Antibody Fv design against Shewanella TusB

Target, the sulfurtransferase complex subunit TusB from Shewanella: MILHHIQTSATSDNALSTCLRYIQAADSILLADDAINALLYQHLRQQLMQYQVFVLQDDVQARGLQEKIDSLSQVQVTIIDYNEFVAQSLQHSKVITW

Starting Fv, with heavy and light chains each numbered sequentially: VH: QVQLQESGPGLVKPSETLSLTCTVSGFSVSDYPWHWVRQAPGKGLEWLGVIKPSGTTTYNTPFTSRLTISVDTSKNQFSLKLSSVTAADTAVYYCARSYKHYFDHWGQGTLVTVSS VL: EIVLTQSPDFQSVTPKEKVTITCRASQSVYKELHWYQQKPDQSPKLLIKHASTLVSGIPSRFSGSGSGTDFTLTINSLEAEDAATYYCQQLLNFRATFGQGTKLEIK

Computed backbone of the complex, before any changes:
């Protein structure tokens, strides 16, 4: 199991799209910083809905996305804090930052 | 209105393949993850596996060699095949939809008995 | 693999009493812990989602709490219709596990 760490907006580079080409079914995705904005686009949510997705609580609060994330119907999103992110990283066989 | 209904034989002989189908109405089978869960008589709930919208599957570890979950989009159905069954596979089998990490819809369950 | 351990396995309770059922996860499930009620010959029924959110239509005497690894289902002022088996469940990474169940009887 690999944790895929994305930090940049899907509109600014190909990090998320490249990750999605190589990701395996058992892997998880962490959307950090501007990458969390991928959840605002329907076509990206459709690609993400097959994976466990984590987002950082501080990034959600900074962007005012709590209510949006609570309203998502198809994406399996879990809000975690930084300590929980570290614990998740230790439970995966590796972490890849894209 | 979302409804799930299991169908298939209630009696299967040992060593044969258990085959069940879940018919989905109210939603497209292509839009959500679909699961099989079973419950042996007097026992707890046991998750078997899931088929995701992409068509990829994840199986509970003890079942990886015997379990196949598949989807038929034209009939809006998904199916379970469990090969090489024994009496230990006697259970009520439920189909279910997951939504935001929980199961929001369940079929009524179907009892499958493995016996000679 | 995330193991969920419930306590107690069985409890006989008088009406109007408070009931507490615990679920312990072998690793953090954050707030993604859900509670179900199952009566004989019925499918499981969702009571509490995301550790503490009461599902629409479920009586307010049911409540849930916890996060991480330790979770509690509470029934305040038990009613006879609450006799059932209760399960906790998680579904991280599309791999579900259930607790072993807690059977409540009325006495």
């Amino acid at each position: 199991m690999i944790l895929h760490h994305i930090q940049t907006s899907a509109t600014s580079d190909n990090a998320l799209s490249t990750c999605l080409r190589y990701i395996q079914a058992a892997d998880s995705i962490l959307l950090a910083d501007d990458a969390i904005n991928a959840l605002l686009y329907q076509h990206l949510r459709q690609q993400l809905m097959q994976y466990q997705v984590f987002v950082l609580q501080d990034d959600v609060q900074a962007r005012g996305l709590q209510e949006k994330i609570d309203s998502l119907s198809q994406v399996q999103v879990t809000i975690i804090d930084y300590n929980e992110f570290v614990a998740q990283s230790l439970q995966h066989s590796k972490v890849i930052t894209w | 209105q979302v409804q799930l209904q299991e169908s298939g034989p209630g009696l299967v002989k040992p060593s044969e393949t258990l085959s069940l189908t879940c018919t989905v109405s109210g939603f497209s089978v292509s839009d959500y993850p679909w699961h099989w869960v079973r419950q042996a008589p007097g026992k707890g709930l046991e998750w078997l596996g899931v088929i995701k919208p992409s068509g990829t599957t994840t199986y509970n570890t003890p079942f990886t060699s015997r379990l196949t979950i598949s989807v038929d989009t034209s009939k809006n159905q998904f199916s379970l095949k469990l090969s090489s069954v024994t009496a230990a596979d006697t259970a009520v089998y439920y189909c279910a939809r997951s939504y935001k990490h929980y199961f929001d819809h369940w079929g009524q369950g179907t009892l499958v008995t493995v016996s000679s | 693999e995330i193991v969920l351990t419930q306590s107690p396995d069985f409890q006989s309770v008088t009406p109007k009493e408070k009931v507490t059922i615990t679920c312990r996860a072998s690793q953090s499930v954050y707030k993604e812990l859900h509670w179900y009620q199952q009566k004989p010959d019925q499918s499981p029924k969702l009571l509490i989602k995301h550790a503490s959110t009461l599902v629409s239509g479920i009586p307010s005497r049911f409540s849930g709490s916890g996060s991480g690894t330790d979770f509690t289902l509470t029934i305040n002022s038990l009613e006879a219709e609450d006799a059932a088996t209760y399960y906790c469940q998680q579904l991280l990474n599309f791999r579900a596990t259930f607790g072993q169940g807690t059977k409540l009887e009325i006495k």

All structures and binding outcomes here are computed predictions, not measurements.

Candidate 1. With phenylalanine in place of heavy Asp31 and tyrosine in place of light Phe94, predicted affinity falls sharply below that of the starting design. Originally, the heavy Asp31 backbone hydrogen-bonds to target Gln74, and light Phe94 rests against target Gln50, Tyr51 and Gln76. The variant cannot be placed reliably, and neither swap can be blamed alone.

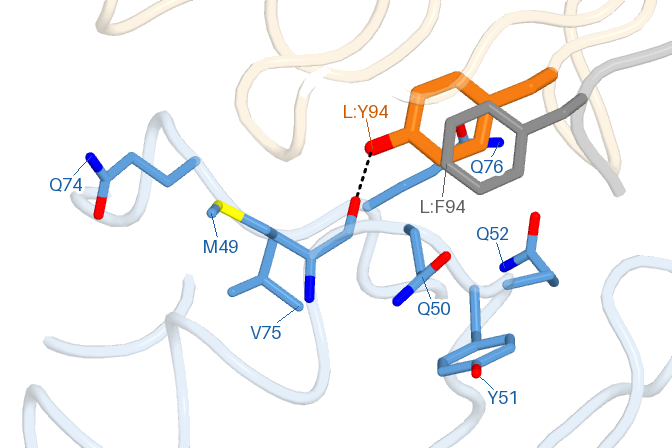
Tyrosine (orange) in place of light Phe94 (gray), with target Gln50, Tyr51 and Gln76 (blue). These views use one predicted model apiece and draw its polar contacts as dashes; the text counts only contacts that most of the models share.

Candidate 2. For histidine in place of light Phe94, predicted binding moves steeply downward. Again no dependable complex emerges. This single swap suggests that the site prefers a nonpolar phenyl ring to a smaller, polar imidazole.

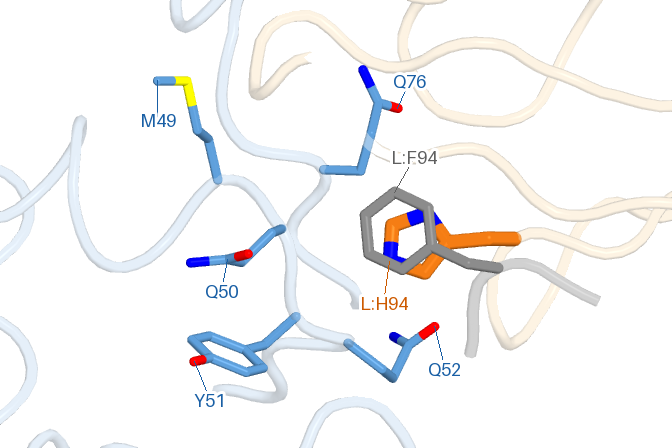
Histidine in place of light Phe94, near target Gln50, Tyr51 and Gln76.

Candidate 3. Introducing arginine in place of heavy His101 lowers predicted affinity. Histidine hydrogen-bonds to target Gln52, Gln76 and Thr78, whereas arginine lies against Gln76 and bonds only to the Val77 backbone. Three hydrogen bonds elsewhere also disappear. The compact ring probably fits this polar cluster better.

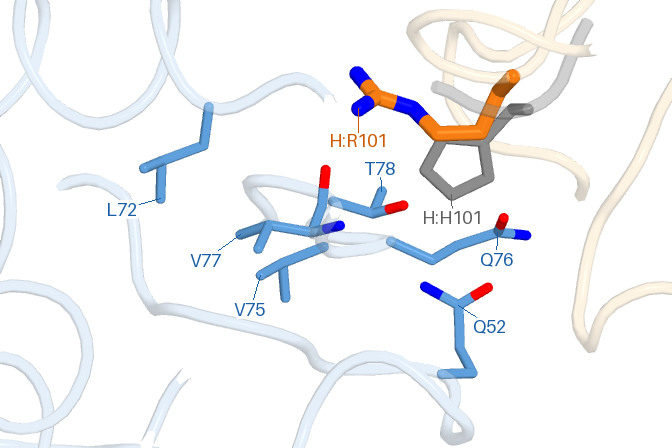
Arginine in place of heavy His101, among target Gln52, Gln76, Val77 and Thr78.

Candidate 4. Leucine in place of heavy Tyr99, with arginine in place of light Tyr30, yields a looser predicted binder. Leucine keeps the contact with target Ser73. Arginine gains a salt bridge to target Glu84 and a bond to the Ile79 backbone, but gives up tyrosine's contacts with Phe54, Thr78 and Gln88. Lost aromatic packing may be the cost, though the swaps are not separated.

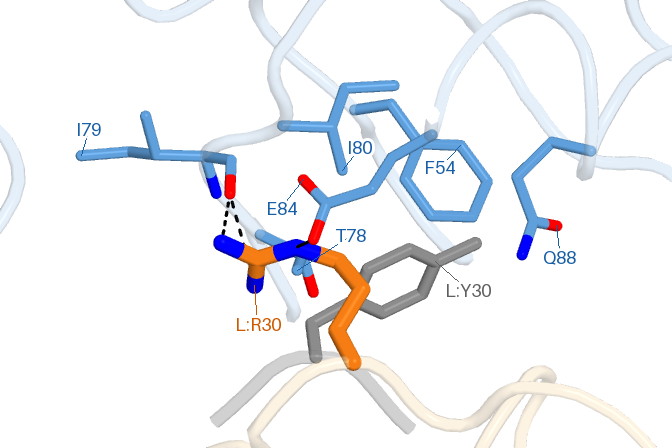
Arginine in place of light Tyr30, near target Phe54, Ile79 and Glu84.

Candidate 5. With threonine in place of light Glu32 and glutamine in place of light Asn93, computed affinity decreases. Glutamine preserves asparagine's contacts with target Ser28 and Gln52, while the shorter threonine scarcely reaches target Thr78. That weakened contact may contribute. Heavy His101 also loses its bond to target Gln52.

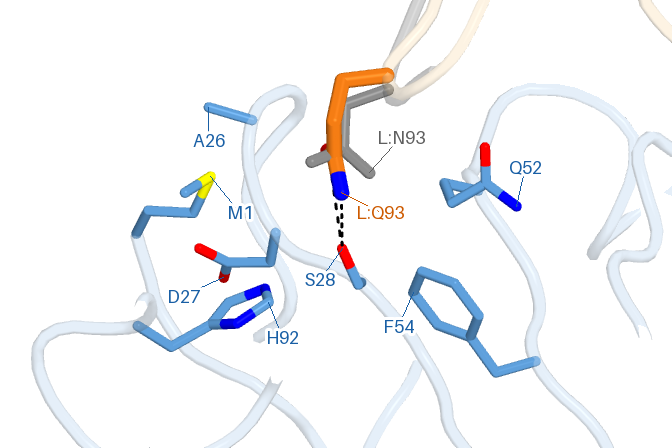
Glutamine in place of light Asn93, near target Ser28 and Gln52.

Candidate 6. For methionine in place of heavy Thr56, predicted binding stays about level. The longer side chain settles against target Ala25, which threonine only grazes, while heavy Tyr32 loses contact with target Gln74. The swap is not kept.

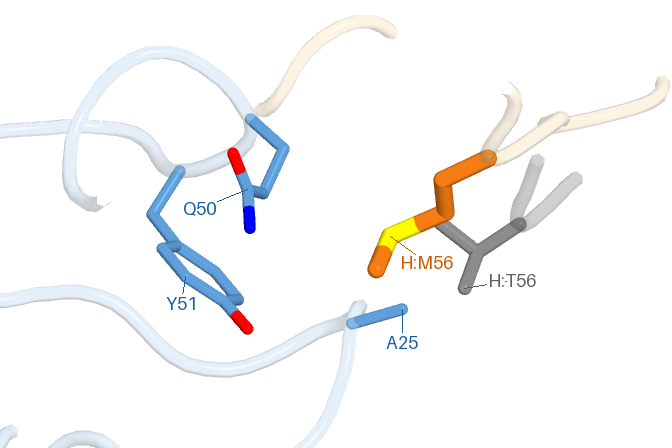
Methionine in place of heavy Thr56, beside target Ala25.

Candidate 7. Introducing serine in place of heavy Asp31 and tryptophan in place of light Phe94 lowers modelled affinity. The backbone bond from heavy position 31 to target Gln74 disappears. Tryptophan bonds to the target Tyr51 backbone but leaves Gln50, which also loses its bond to heavy Ser54. The bulkier ring may shift its neighbours, although its effect is not isolated.

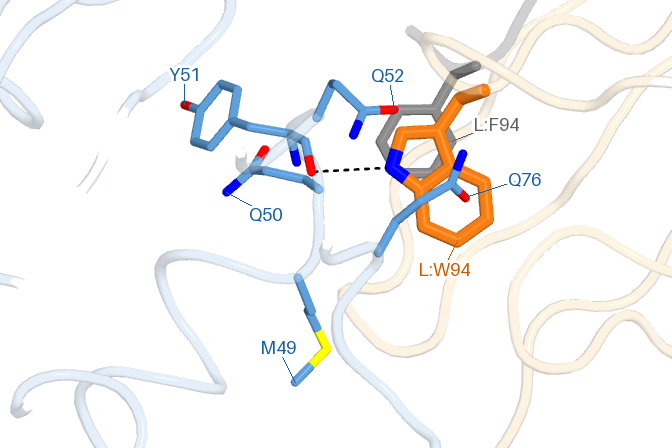
Tryptophan in place of light Phe94, near target Gln50, Tyr51 and Gln76.

Candidate 8. Glycine in place of light Phe94 yields a much looser predicted binder, with no trustworthy placement on the target. Glycine has no side chain to cover target Gln50, Tyr51 and Gln76, which supports reading the phenyl ring as an anchor.

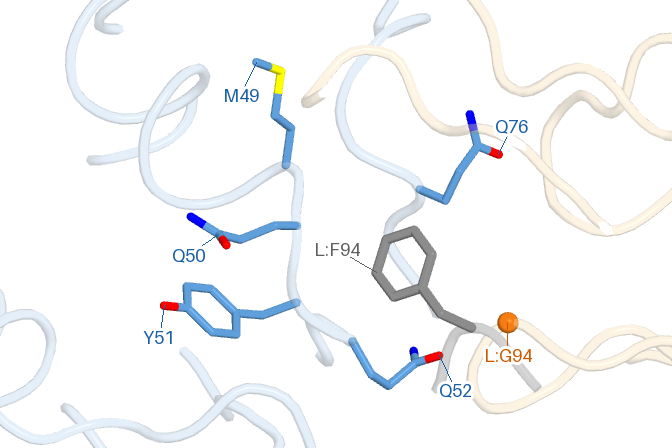
Glycine in place of light Phe94, with target Gln50, Tyr51 and Gln76.

Candidate 9. With valine in place of heavy Thr56, predicted affinity is roughly maintained. These similarly shaped residues both just brush target Ala25, so the hydroxyl seems unimportant. Threonine stays.

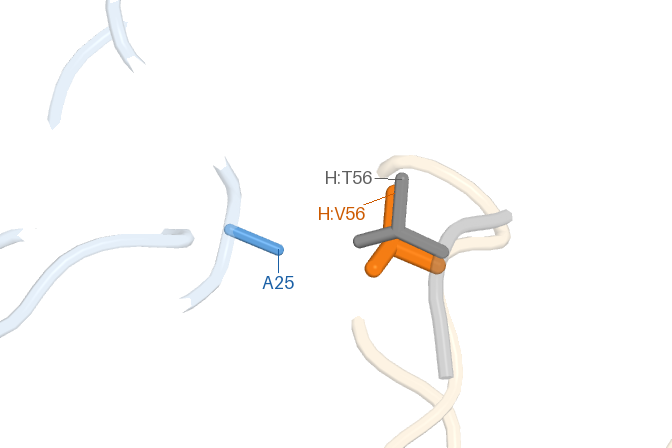
Valine in place of heavy Thr56, beside target Ala25.

Candidate 10. For glutamine in place of light Leu91, computed binding shows no clear shift. This position's backbone bond to target Gln76 is lost, as is the bond from heavy His101 to target Gln52, so neither appears essential. The starting Fv remains the best design so far.

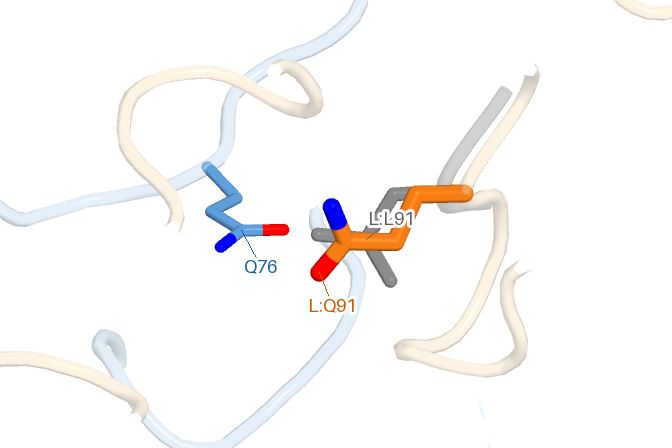
Glutamine in place of light Leu91, beside target Gln76.

Candidate 11. Introducing phenylalanine in place of light Asn93 raises predicted affinity. The residue gives up a hydrogen bond to target Ser28, keeps its backbone bond and packing with Gln52, and now meets Phe54. Aromatic packing plausibly outweighs that bond and three others lost elsewhere. This becomes the best design so far.

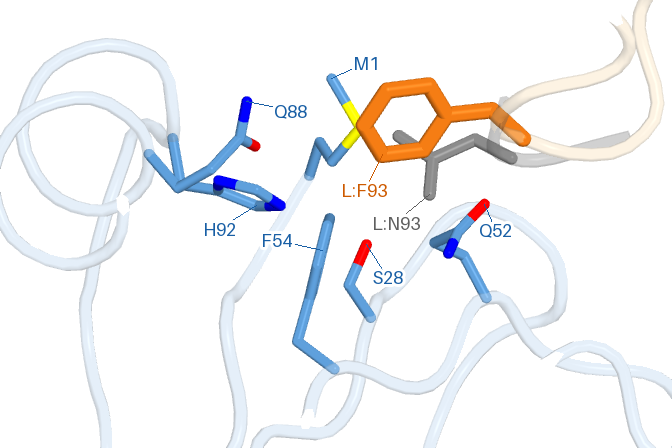
Phenylalanine in place of light Asn93, near target Ser28, Gln52 and Phe54.

Candidate 12. Histidine in place of light Leu91, with serine in place of light Leu92, yields a looser predicted binder than candidate 11. Both positions make only glancing contact before and after, so the effect may be indirect. Heavy Lys100 loses its bonds to the target backbone and light Tyr30 leaves target Phe54, although heavy residues 30 to 32 gain contacts. Both swaps are dropped.

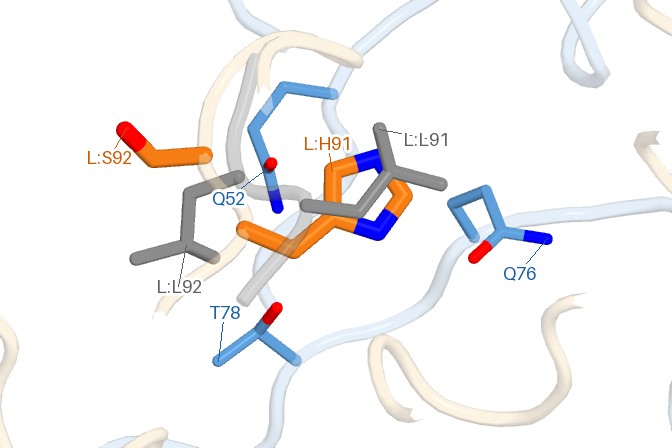
Histidine and serine in place of light Leu91 and Leu92, near target Gln52, Gln76 and Thr78.

Candidate 13. With leucine in place of heavy Thr58 and arginine in place of heavy Lys100, predicted affinity increases over candidate 11. Lysine bonds to the backbone of target Asp70 and Leu72, whereas arginine forms a salt bridge with Asp70 and bonds to the Val77 backbone. Heavy His101 and light Leu91 each gain a hydrogen bond. Heavy position 58 has no lasting target contact either way, making arginine the likelier, though unproven, cause. Both swaps carry forward.

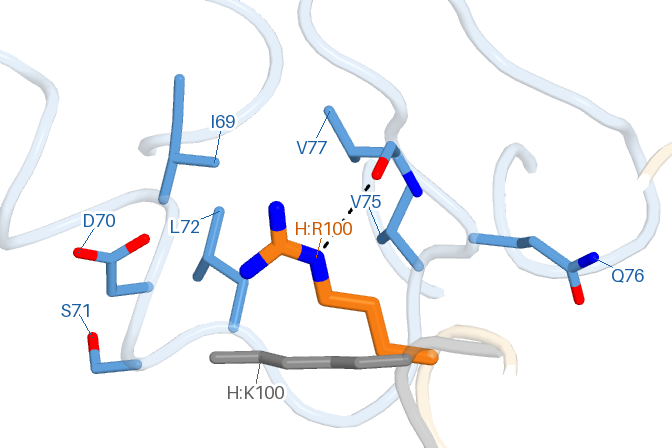
Arginine in place of heavy Lys100, near target Asp70, Leu72 and Val77.

Candidate 14. For aspartate in place of heavy Tyr99, predicted binding moves upward from candidate 13. Aspartate keeps the contact with target Ser73 and adds bonds to the backbone of Gln74 and Val75, whose amide groups probably suit a short carboxylate. Heavy Arg100 trades its salt bridge and its target Val77 bond for bonds to the backbone of target Ile69 and Asp70. The swap carries forward.

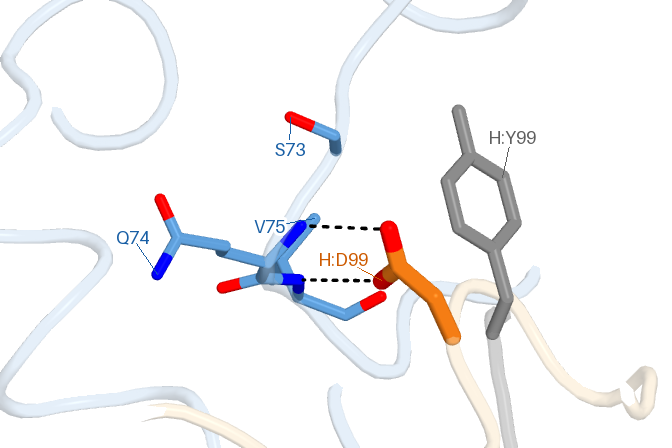
Aspartate in place of heavy Tyr99, beside target Ser73, Gln74 and Val75.

Candidate 15. Introducing glycine in place of heavy Ser30 and leucine in place of heavy Lys52 keeps predicted affinity near that of candidate 14. Glycine grazes target Met49, where serine has no steady contact. Leucine still lies against target Gln50 but lacks lysine's bond to its backbone, and heavy His101 rearranges its contacts. The lysine bond may be dispensable, but neither swap is kept.

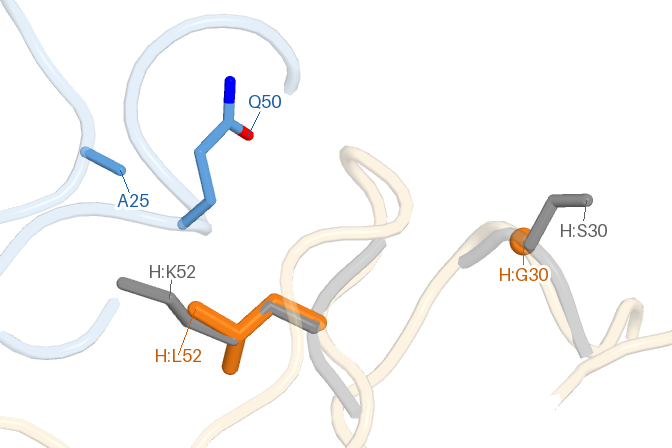
Leucine in place of heavy Lys52 and glycine in place of heavy Ser30, with target Ala25 and Gln50.

Candidate 16. Tyrosine in place of heavy Lys52, with serine in place of heavy Asp99, yields a far looser predicted binder than candidate 14. Tyrosine covers target Met49 and Gln50 without lysine's hydrogen bond. Serine offers one bond, to the target Ser73 backbone, for aspartate's two, and heavy Arg100 loses its bonds to target Asp70 and Leu72. Disruption of this network is a plausible cause, though tyrosine's bulk may share the blame.

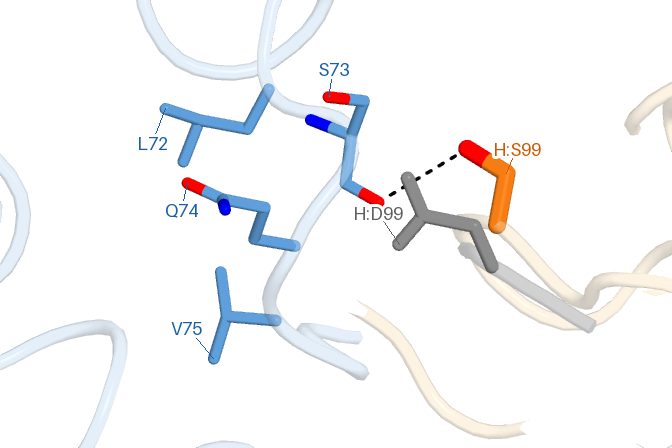
Serine in place of heavy Asp99, near target Ser73, Gln74 and Val75.

The best design overall is candidate 14, which carries light Phe93 and heavy Leu58, Asp99 and Arg100. Its interface is confidently modelled, and its predicted binding is far better than that of the starting Fv.

Final sequence: VH: QVQLQESGPGLVKPSETLSLTCTVSGFSVSDYPWHWVRQAPGKGLEWLGVIKPSGTTLYNTPFTSRLTISVDTSKNQFSLKLSSVTAADTAVYYCARSDRHYFDHWGQGTLVTVSS VL: EIVLTQSPDFQSVTPKEKVTITCRASQSVYKELHWYQQKPDQSPKLLIKHASTLVSGIPSRFSGSGSGTDFTLTINSLEAEDAATYYCQQLLFFRATFGQGTKLEIK

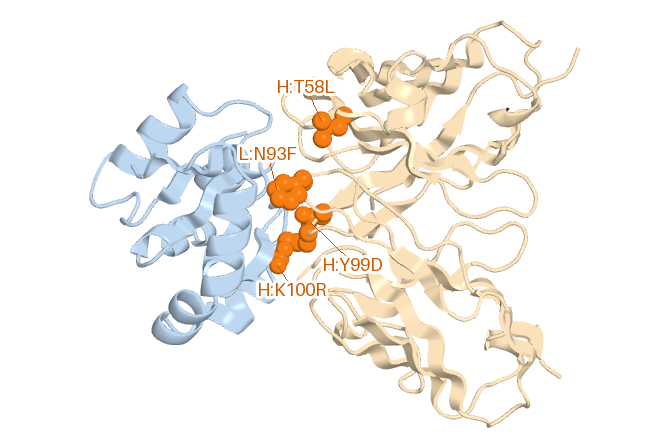
The final complex, with the target pale blue, the binder pale orange and the changed side chains as orange spheres.

Against TusB, the predictions favor aromatic packing from the light chain and a hydrogen-bond network from heavy CDR3. On the light chain, that means Phe94 against target Gln50, Tyr51 and Gln76, Phe93 against target Gln52 and Phe54, and Tyr30 across target Phe54, Thr78, Ile80 and Glu84. On the heavy chain, it means a short acceptor, Asp99, and probably a long donor, Arg100, along the backbone of target residues 69 to 75, with compact His101 among target Gln52, Gln76 and Thr78.

The predictions disfavor replacing light Phe94, most clearly with histidine or glycine, and putting arginine at heavy 101. Arginine at light 30, threonine at light 32 and serine at heavy 99 are also suspect, though each is tested only in a pair. The swaps tried at heavy 56, on the edge of the interface, bring no predicted gain.